The target was the LexA repressor DNA-binding domain-containing protein from Clostridium.

Target sequence: MLTEKQQEILDIIKNYIGKEKISPTVREIGKLAGLASTSSVHAHIERLERKGYIYRSSNCPRSIRIKDNI

Starting minibinder sequence: SKEEEKKIAKELKEKFKKVKKKIRSLKGVDKKILRKLKEEAKKKVRKLMELLAGFPLLKDVAENFLSEIEDIFNELLQ

Predicted structure:
Amino acid sequence: MLTEKQQEILDIIKNYIGKEKISPTVREIGKLAGLASTSSVHAHIERLERKGYIYRSSNCPRSIRIKDNI
Amino acid sequence: SKEEEKKIAKELKEKFKKVKKKIRSLKGVDKKILRKLKEEAKKKVRKLMELLAGFPLLKDVAENFLSEIEDIFNELLQ
């Protein structure tokens, strides 16, 4: 089960990938989610990854992928 | 200053850590009571975020705390 902010960030990532056909950067996610701190964005992305909603490659920009069937 | 905001953020995180421990100790409490406590706690944190509108780093700390307590309550309600 996702928190309100986690769901917002997942929706941002899905919409961005659907429109742009590439992964958003952490900085782009922060802008769209209204977060001033990249550490806050990283924390939410980490929770989405731990909960199994996304995958990403460590230290690789634009590497976020949505897990199928979510 | 930005340095003072970072120092206050550390203090706020420490206080939030204590609150999270207290919420975790509610394991086994009736689910109707937990749902009410969850909404009351979220409301209070949202009010805090409004007060922190001029302090973006502190607002982000409070927003992360909101998300953390949501997770804890959701786990307790499972």
């Amino acid at each position: 089960m996702l928190t309100e902010k986690q769901q917002e960030i997942l929706d941002i990532i899905k919409n961005y990938i659907g429109k742009e056909k590439i992964s958003p950067t952490v900085r782009e996610i922060g802008k769209l989610a209204g977060l001033a701190s990249t550490s806050s964005v990283h924390a939410h992305i980490e929770r989405l990854e731990r909960k199994g909603y996304i995958y990403r490659s460590s230290n690789c920009p634009r590497s976020i992928r949505i897990k199928d069937n979510i | 200053s930005k340095e003072e905001e970072k120092k206050i953020a550390k203090e706020l995180k420490e206080k939030f850590k204590k609150v999270k421990k207290k919420i975790r100790s509610l394991k086994g409490v009736d689910k109707k009571i937990l749902r009410k406590l969850k909404e009351e706690a979220k409301k209070k944190v949202r009010k805090l975020m409004e007060l922190l509108a001029g302090f973006p780093l502190l607002k982000d700390v409070a927003e992360n705390f909101l998300s953390e307590i949501e997770d804890i309550f959701n786990e307790l309600l499972q």

All structures and binding outcomes described here were computed rather than measured.

## Variant 1: E63D

E63D shortened the binder's Glu63, a third-helix residue that packed against target Lys5 and hydrogen-bonded to target His44. In this binder, the substitution was predicted to leave binding about the same, and it was not kept. Asp63 preserved these contacts and added a salt bridge to Lys5, suggesting that a shorter acid fitted but offered no net advantage.

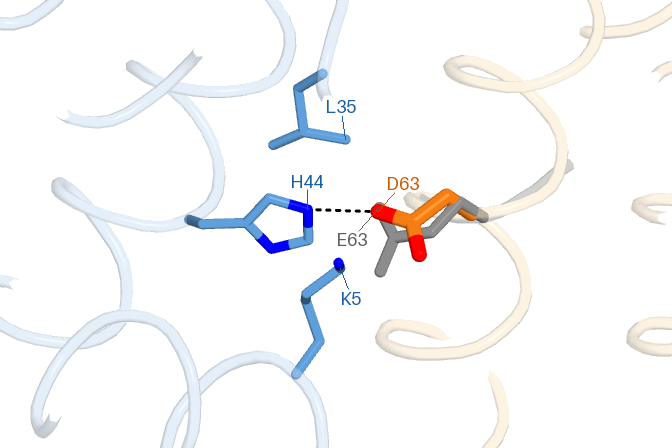
E63D beside target Lys5, Leu35 and His44, with the old side chain gray, the new one orange and the target's residues blue. Only one of the repeated predictions is pictured each time, with dashes for its possible hydrogen bonds; the text follows the consensus of the predictions, so the two can differ.

## Variant 2: E63L

E63L placed a hydrophobic side chain at the same position, opposite target Lys5 and His44. Against the best design so far, still the starting sequence, it lost heavily on predicted binding. No reliable bound arrangement emerged. Leucine's side chain cannot form hydrogen bonds and may have been a poor neighbor for these polar residues.

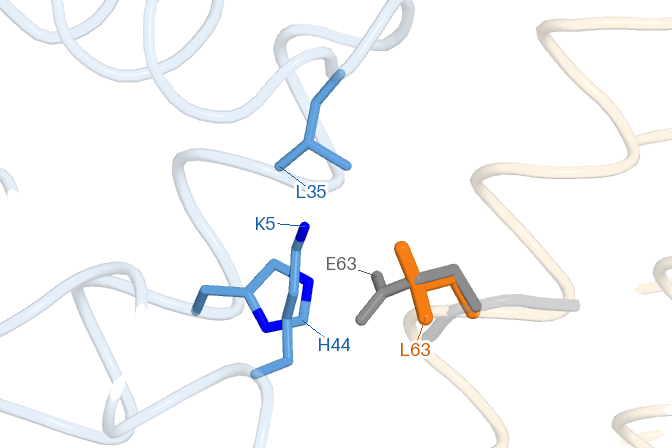
E63L with target Lys5, Leu35 and His44.

## Variant 3: K21E

K21E reversed the charge of Lys21, which lay in the binder's first helix and made no lasting contact with the target. The variant brought neither gain nor loss in predicted binding and was set aside. Glu21 also stayed clear of the interface, which probably explained the indifference to its charge.

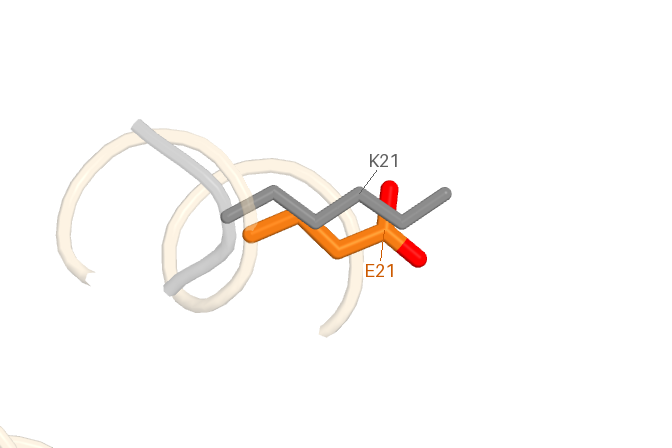
K21E, with no target residue near enough to be shown.

## Variant 4: R46K

R46K exchanged one basic residue for another in the binder's second helix, where Arg46 formed a salt bridge with target Glu4. The substitution was predicted to make the binder hold the target less well, and it was dropped. Lys46 maintained the bridge, and the binder's Ser67 gained packing against target Thr3, so the contacts did not explain the decline.

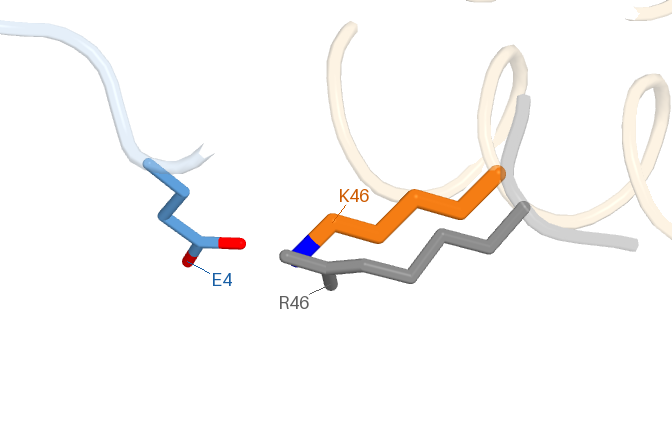
R46K with target Glu4.

## Variant 5: K22F + R46K

K22F + R46K combined the same exchange opposite target Glu4 with an aromatic replacement for the binder's Lys22, a first-helix residue outside the interface. Together, the substitutions reduced predicted binding. Phe22 found no steady partner, and Lys46 again paired with Glu4. The result resembled that of R46K alone, giving no sign that phenylalanine compensated.

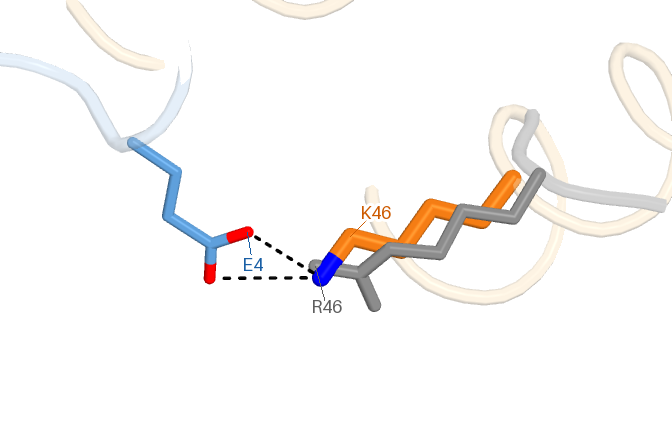
R46K with target Glu4.

## Variant 6: E63D + E70R

E63D + E70R shortened the acid facing target Lys5 and His44 and reversed the charge of the binder's Glu70. That third-helix residue packed against target Thr3 and hydrogen-bonded to the backbone of target Glu4, despite lying near its like charge. Against the best design so far, the pair fared far worse in predicted binding, and its placement on the target was uncertain. Since E63D alone had been tolerated, E70R was the likelier cause. Arginine might have complemented Glu4's charge, but it could not accept a backbone hydrogen bond as a carboxylate can.

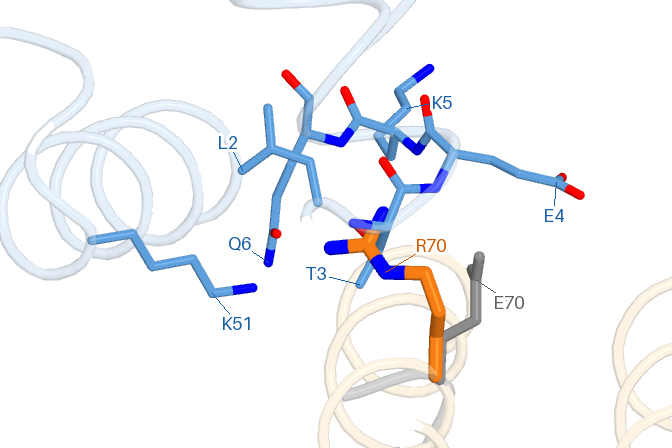
E70R, overlaid on the earlier design's pose, with target residues including Thr3, Glu4 and Lys5.

## Variant 7: P56N + N74H

P56N + N74H altered both ends of the binder's third helix, where Pro56 grazed target Ala36 and Asn74 had no stable partner. The variant was discarded, with much poorer predicted binding. It could not be positioned with confidence, a result that such sparse original contacts did not explain. Proline may have helped define the start of the helix, but neither substitution was tested alone.

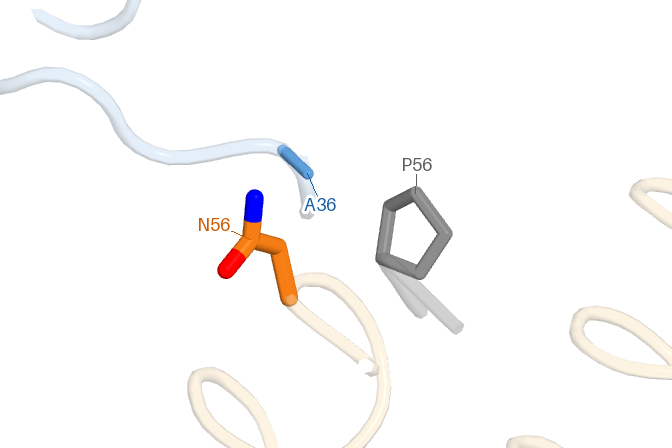
P56N with target Ala36.

## Variant 8: E68Q + N74W

E68Q + N74W neutralized the binder's Glu68, a third-helix residue salt-bridged to target Arg47, and put a large aromatic ring at the unengaged position 74. The changes were predicted to make the design bind far worse. No dependable complex was obtained. Loss of the charge pair, the bulk of tryptophan, or both could have been responsible.

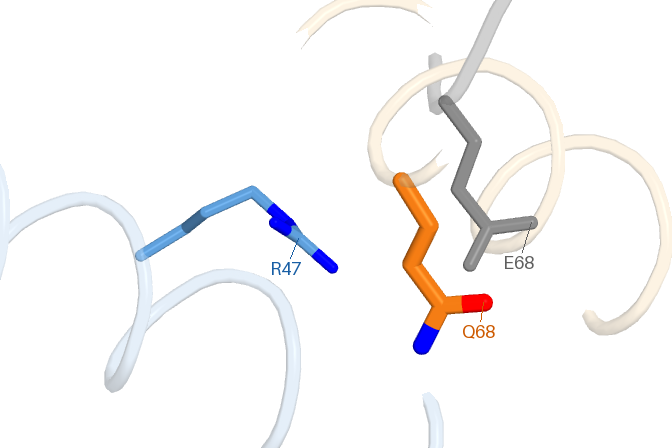
E68Q with target Arg47.

## Variant 9: P56D + D71E

P56D + D71E replaced the proline beside target Ala36 and lengthened the binder's Asp71. From the third helix, Asp71 packed against target Thr3, hydrogen-bonded to Gln6 and formed a salt bridge with Lys51. In this binder, the pair sharply reduced predicted binding and left the docking unresolved. A second setback involving Pro56 hinted at a structural role, although the longer acid might also have contributed.

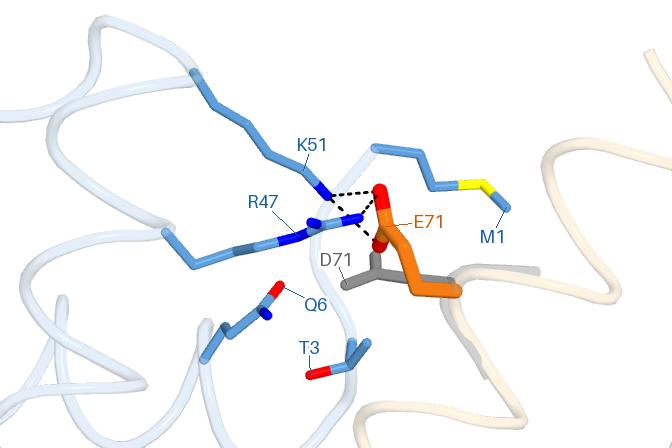
D71E with target residues including Thr3, Gln6 and Lys51.

## Variant 10: A41S + S67D

A41S + S67D changed the binder's Ala41, a second-helix residue with no steady target contact, and Ser67, which hydrogen-bonded from the third helix to target Thr3. The pair won on predicted binding and became the best design so far.

Ser41 remained unengaged, whereas Asp67 hydrogen-bonded to target Thr3 and Gln6, packed against them and His44, and formed a salt bridge with Arg47. A carboxylate plausibly suited this polar, partly basic site better than a hydroxyl, although its effect was not isolated. Elsewhere, the binder's Leu57 met target Ala36 and Asp60 gained a backbone hydrogen bond with target Ser40. The binder's Lys42 and Arg46 lost their bridges to target Glu4, while Glu70 no longer lay close to that acid's charge.

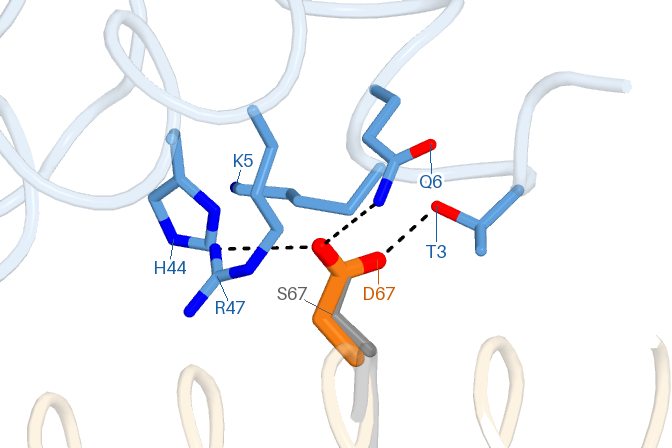
S67D with target Thr3, Lys5, Gln6, His44 and Arg47.

## Variant 11: K43A

K43A, made on this new background, trimmed a lysine in the binder's second helix that had no persistent target contact. The variant offered no appreciable change in predicted binding and was not carried forward. Ala43 was equally uninvolved, suggesting that the long basic side chain was dispensable for recognition.

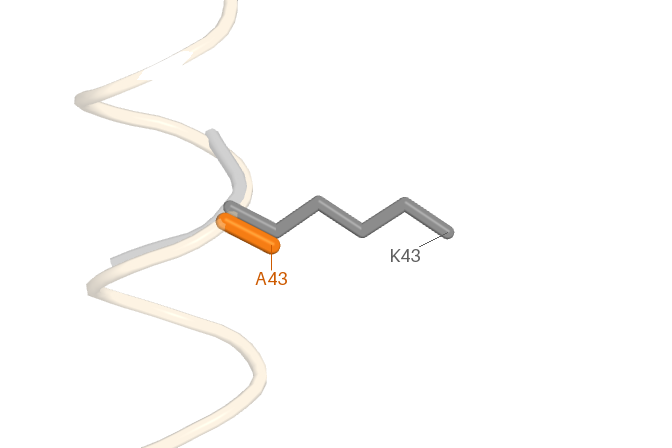
K43A, with no target residue within drawing range.

## Variant 12: R46K

R46K was now made in a binder carrying Ser41 and Asp67, in which Arg46 had no steady target partner. The substitution was predicted to make the design bind far better, and it was retained.

Lys46 and the binder's Lys42 both formed salt bridges with target Glu4. The binder's Glu70 regained its hydrogen bond to the Glu4 backbone, along with the nearby like charge. At the other end, Leu57 left target Ala36 and Ser37, and Asp60 lost its backbone hydrogen bond with target Ser40. The same substitution had been unfavorable when arginine already reached Glu4, so its value here probably lay in restoring a lost connection.

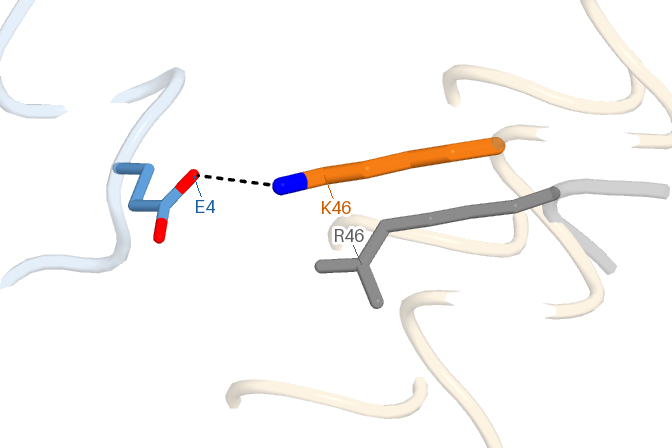
R46K with target Glu4.

## Variant 13: D60G + E70D

D60G + E70D removed one acidic side chain from the binder's third helix and shortened another. Asp60 had nestled against target Leu35, Ala36, Ser37 and Ser40, hydrogen-bonding to the backbone of Ala36 and Ser37, while Glu70 had engaged target Thr3 and the Glu4 backbone. In this binder, the pair greatly weakened predicted binding, and no trustworthy pose remained. Glycine could not supply the carboxylate that held the loop, and Asp70 may have lacked reach, but their effects could not be separated.

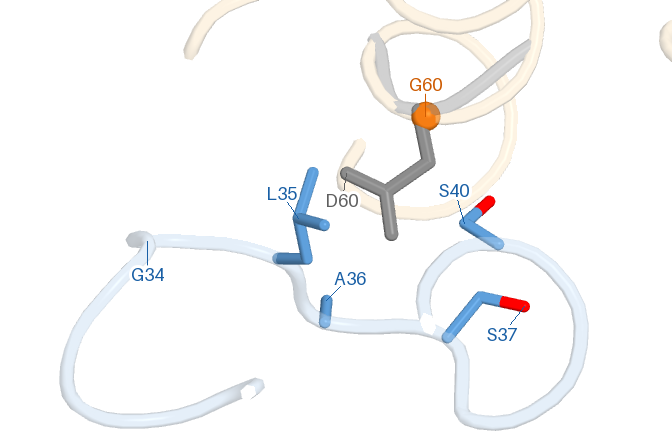
D60G, overlaid on the earlier design's pose, with target Gly34, Leu35, Ala36, Ser37 and Ser40.

## Variant 14: N74E

N74E introduced a charge at the binder's Asn74, which by this stage packed against target Met1. Against the best design so far, it lost by a wide margin in predicted binding.

Glu74 only brushed Met1, the binder's Lys42 and Lys46 lost target Glu4, and Glu63 lost its hydrogen bond to target His44. New contacts, including binder Lys13 with target Ser39 and binder Leu57 with target Ser37, apparently did not compensate. An additional acid near Glu4 may have shifted the binder away from that end of the site.

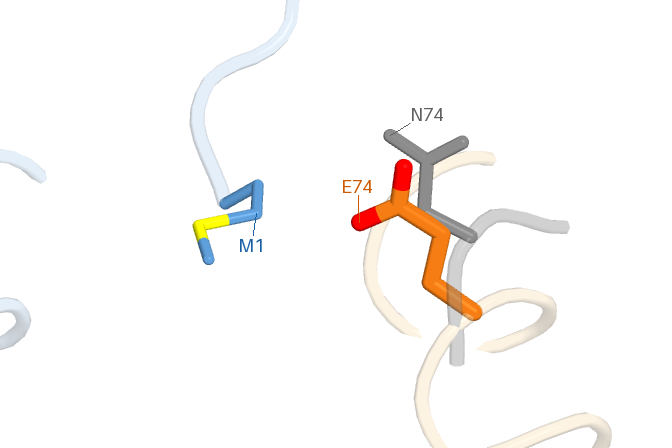
N74E with target Met1.

## Variant 15: D60I + N74Y

D60I + N74Y put a hydrophobic residue in place of the binder's aspartate at the target's Leu35–Ser37 loop, and an aromatic one in place of its asparagine beside Met1. The variant was rejected, as its predicted binding was far poorer. No convincing binding mode was found. Isoleucine could not reproduce the side-chain hydrogen bonds to the loop, and tyrosine may have been too bulky, so either could have contributed.

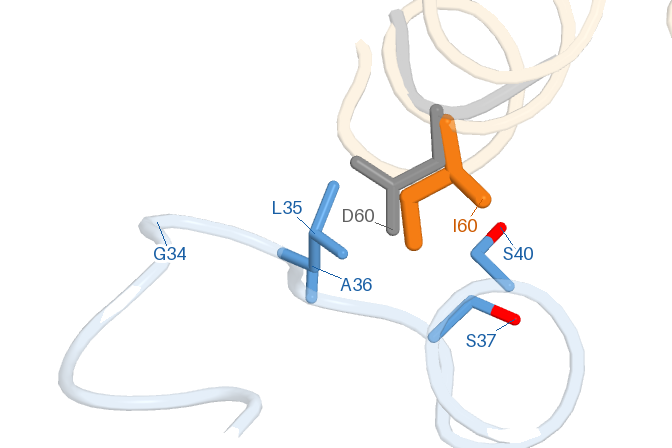
D60I, overlaid on the earlier design's pose, with target Gly34, Leu35, Ala36, Ser37 and Ser40.

## Variant 16: E63Q + L77I

E63Q + L77I neutralized the binder's Glu63, which then packed against target Lys5 and Leu35 and hydrogen-bonded to His44, and exchanged the unengaged Leu77 near the binder's C-terminus. The pair was predicted to make the design bind better, and it became the best design so far.

Gln63 kept the packing but not the hydrogen bond, and Ile77 made no steady contact. The binder's Asp60 traded packing on target Ser37 for additional hydrogen bonds to Ser37 and Ser40. Removing a neighboring negative charge may have let Asp60 settle more favorably, although a contribution from L77I could not be excluded.

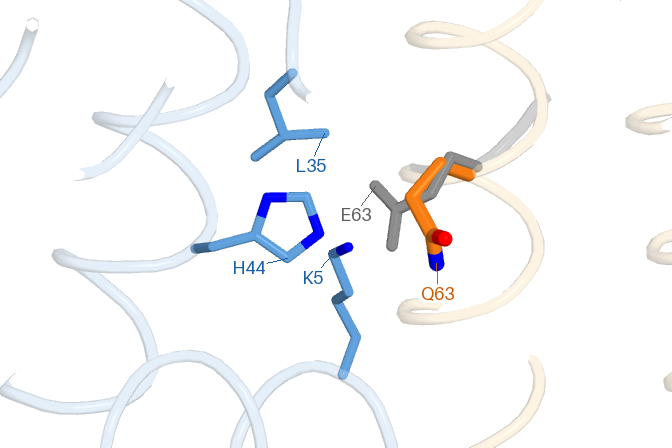
E63Q with target Lys5, Leu35 and His44.

## Variant 17: D71E

D71E, this time alone, lengthened the binder's acid facing target Thr3, Gln6 and Lys51. In this binder, it reduced predicted binding and was not kept. Glu71 retained the same contacts, which therefore did not explain the loss. The longer, more flexible side chain may simply have been costlier to hold in place.

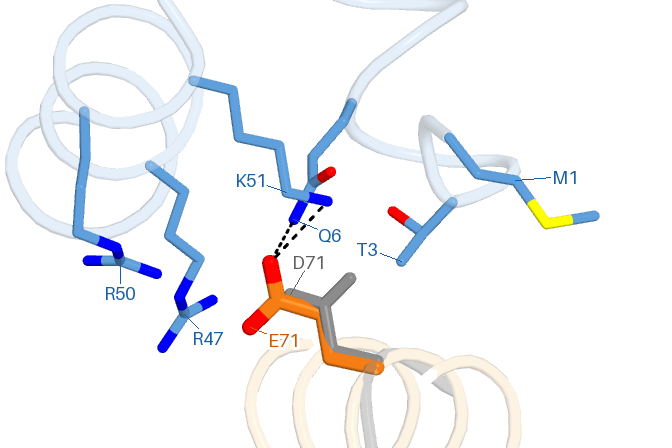
D71E with target residues including Thr3, Gln6 and Lys51.

## The final design and the target's preferences

The best design overall was variant 16, carrying A41S + R46K + E63Q + S67D + L77I. Its interface was modelled with confidence, and its predicted binding was far better than that of the starting design.

Final sequence: SKEEEKKIAKELKEKFKKVKKKIRSLKGVDKKILRKLKEESKKKVKKLMELLAGFPLLKDVAQNFLDEIEDIFNELIQ

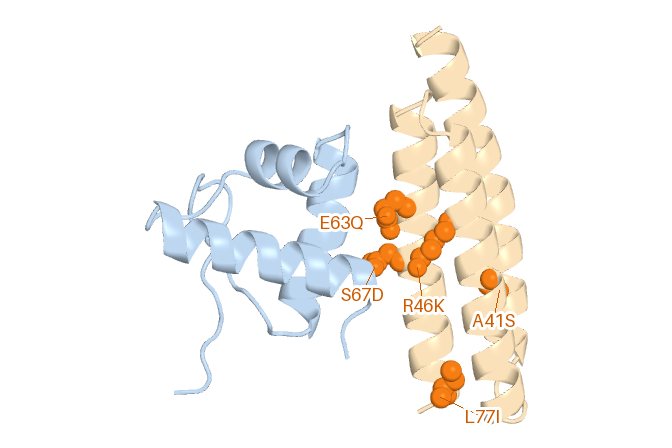
The final complex, with the target pale blue, the binder pale orange and the side chains that differ from the start shown as orange spheres.

The predictions favored a polar, largely acidic face on the binder's third helix. Asp60 held the target's Ala36–Ser37 backbone and Ser40, while Asp67 and Asp71 engaged Thr3 and Gln6 and paired with Arg47 and Lys51, respectively. The binder's Asn64 and Glu68 also met Arg47, and Glu70 reached the Glu4 backbone. Position 63, beside target Lys5 and Leu35, appeared to need polarity but not charge, and the small, neutral Asn74 suited target Met1. On the second helix, Lys42 and Lys46 complemented target Glu4, with lysine preferred at 46 only after A41S + S67D.

The predictions argued against leucine at binder position 63 and glutamate at 71 or 74. Replacing Pro56, Asp60, Glu68 or Glu70, or placing a ring at 74, also appeared risky, although that evidence came only from paired substitutions.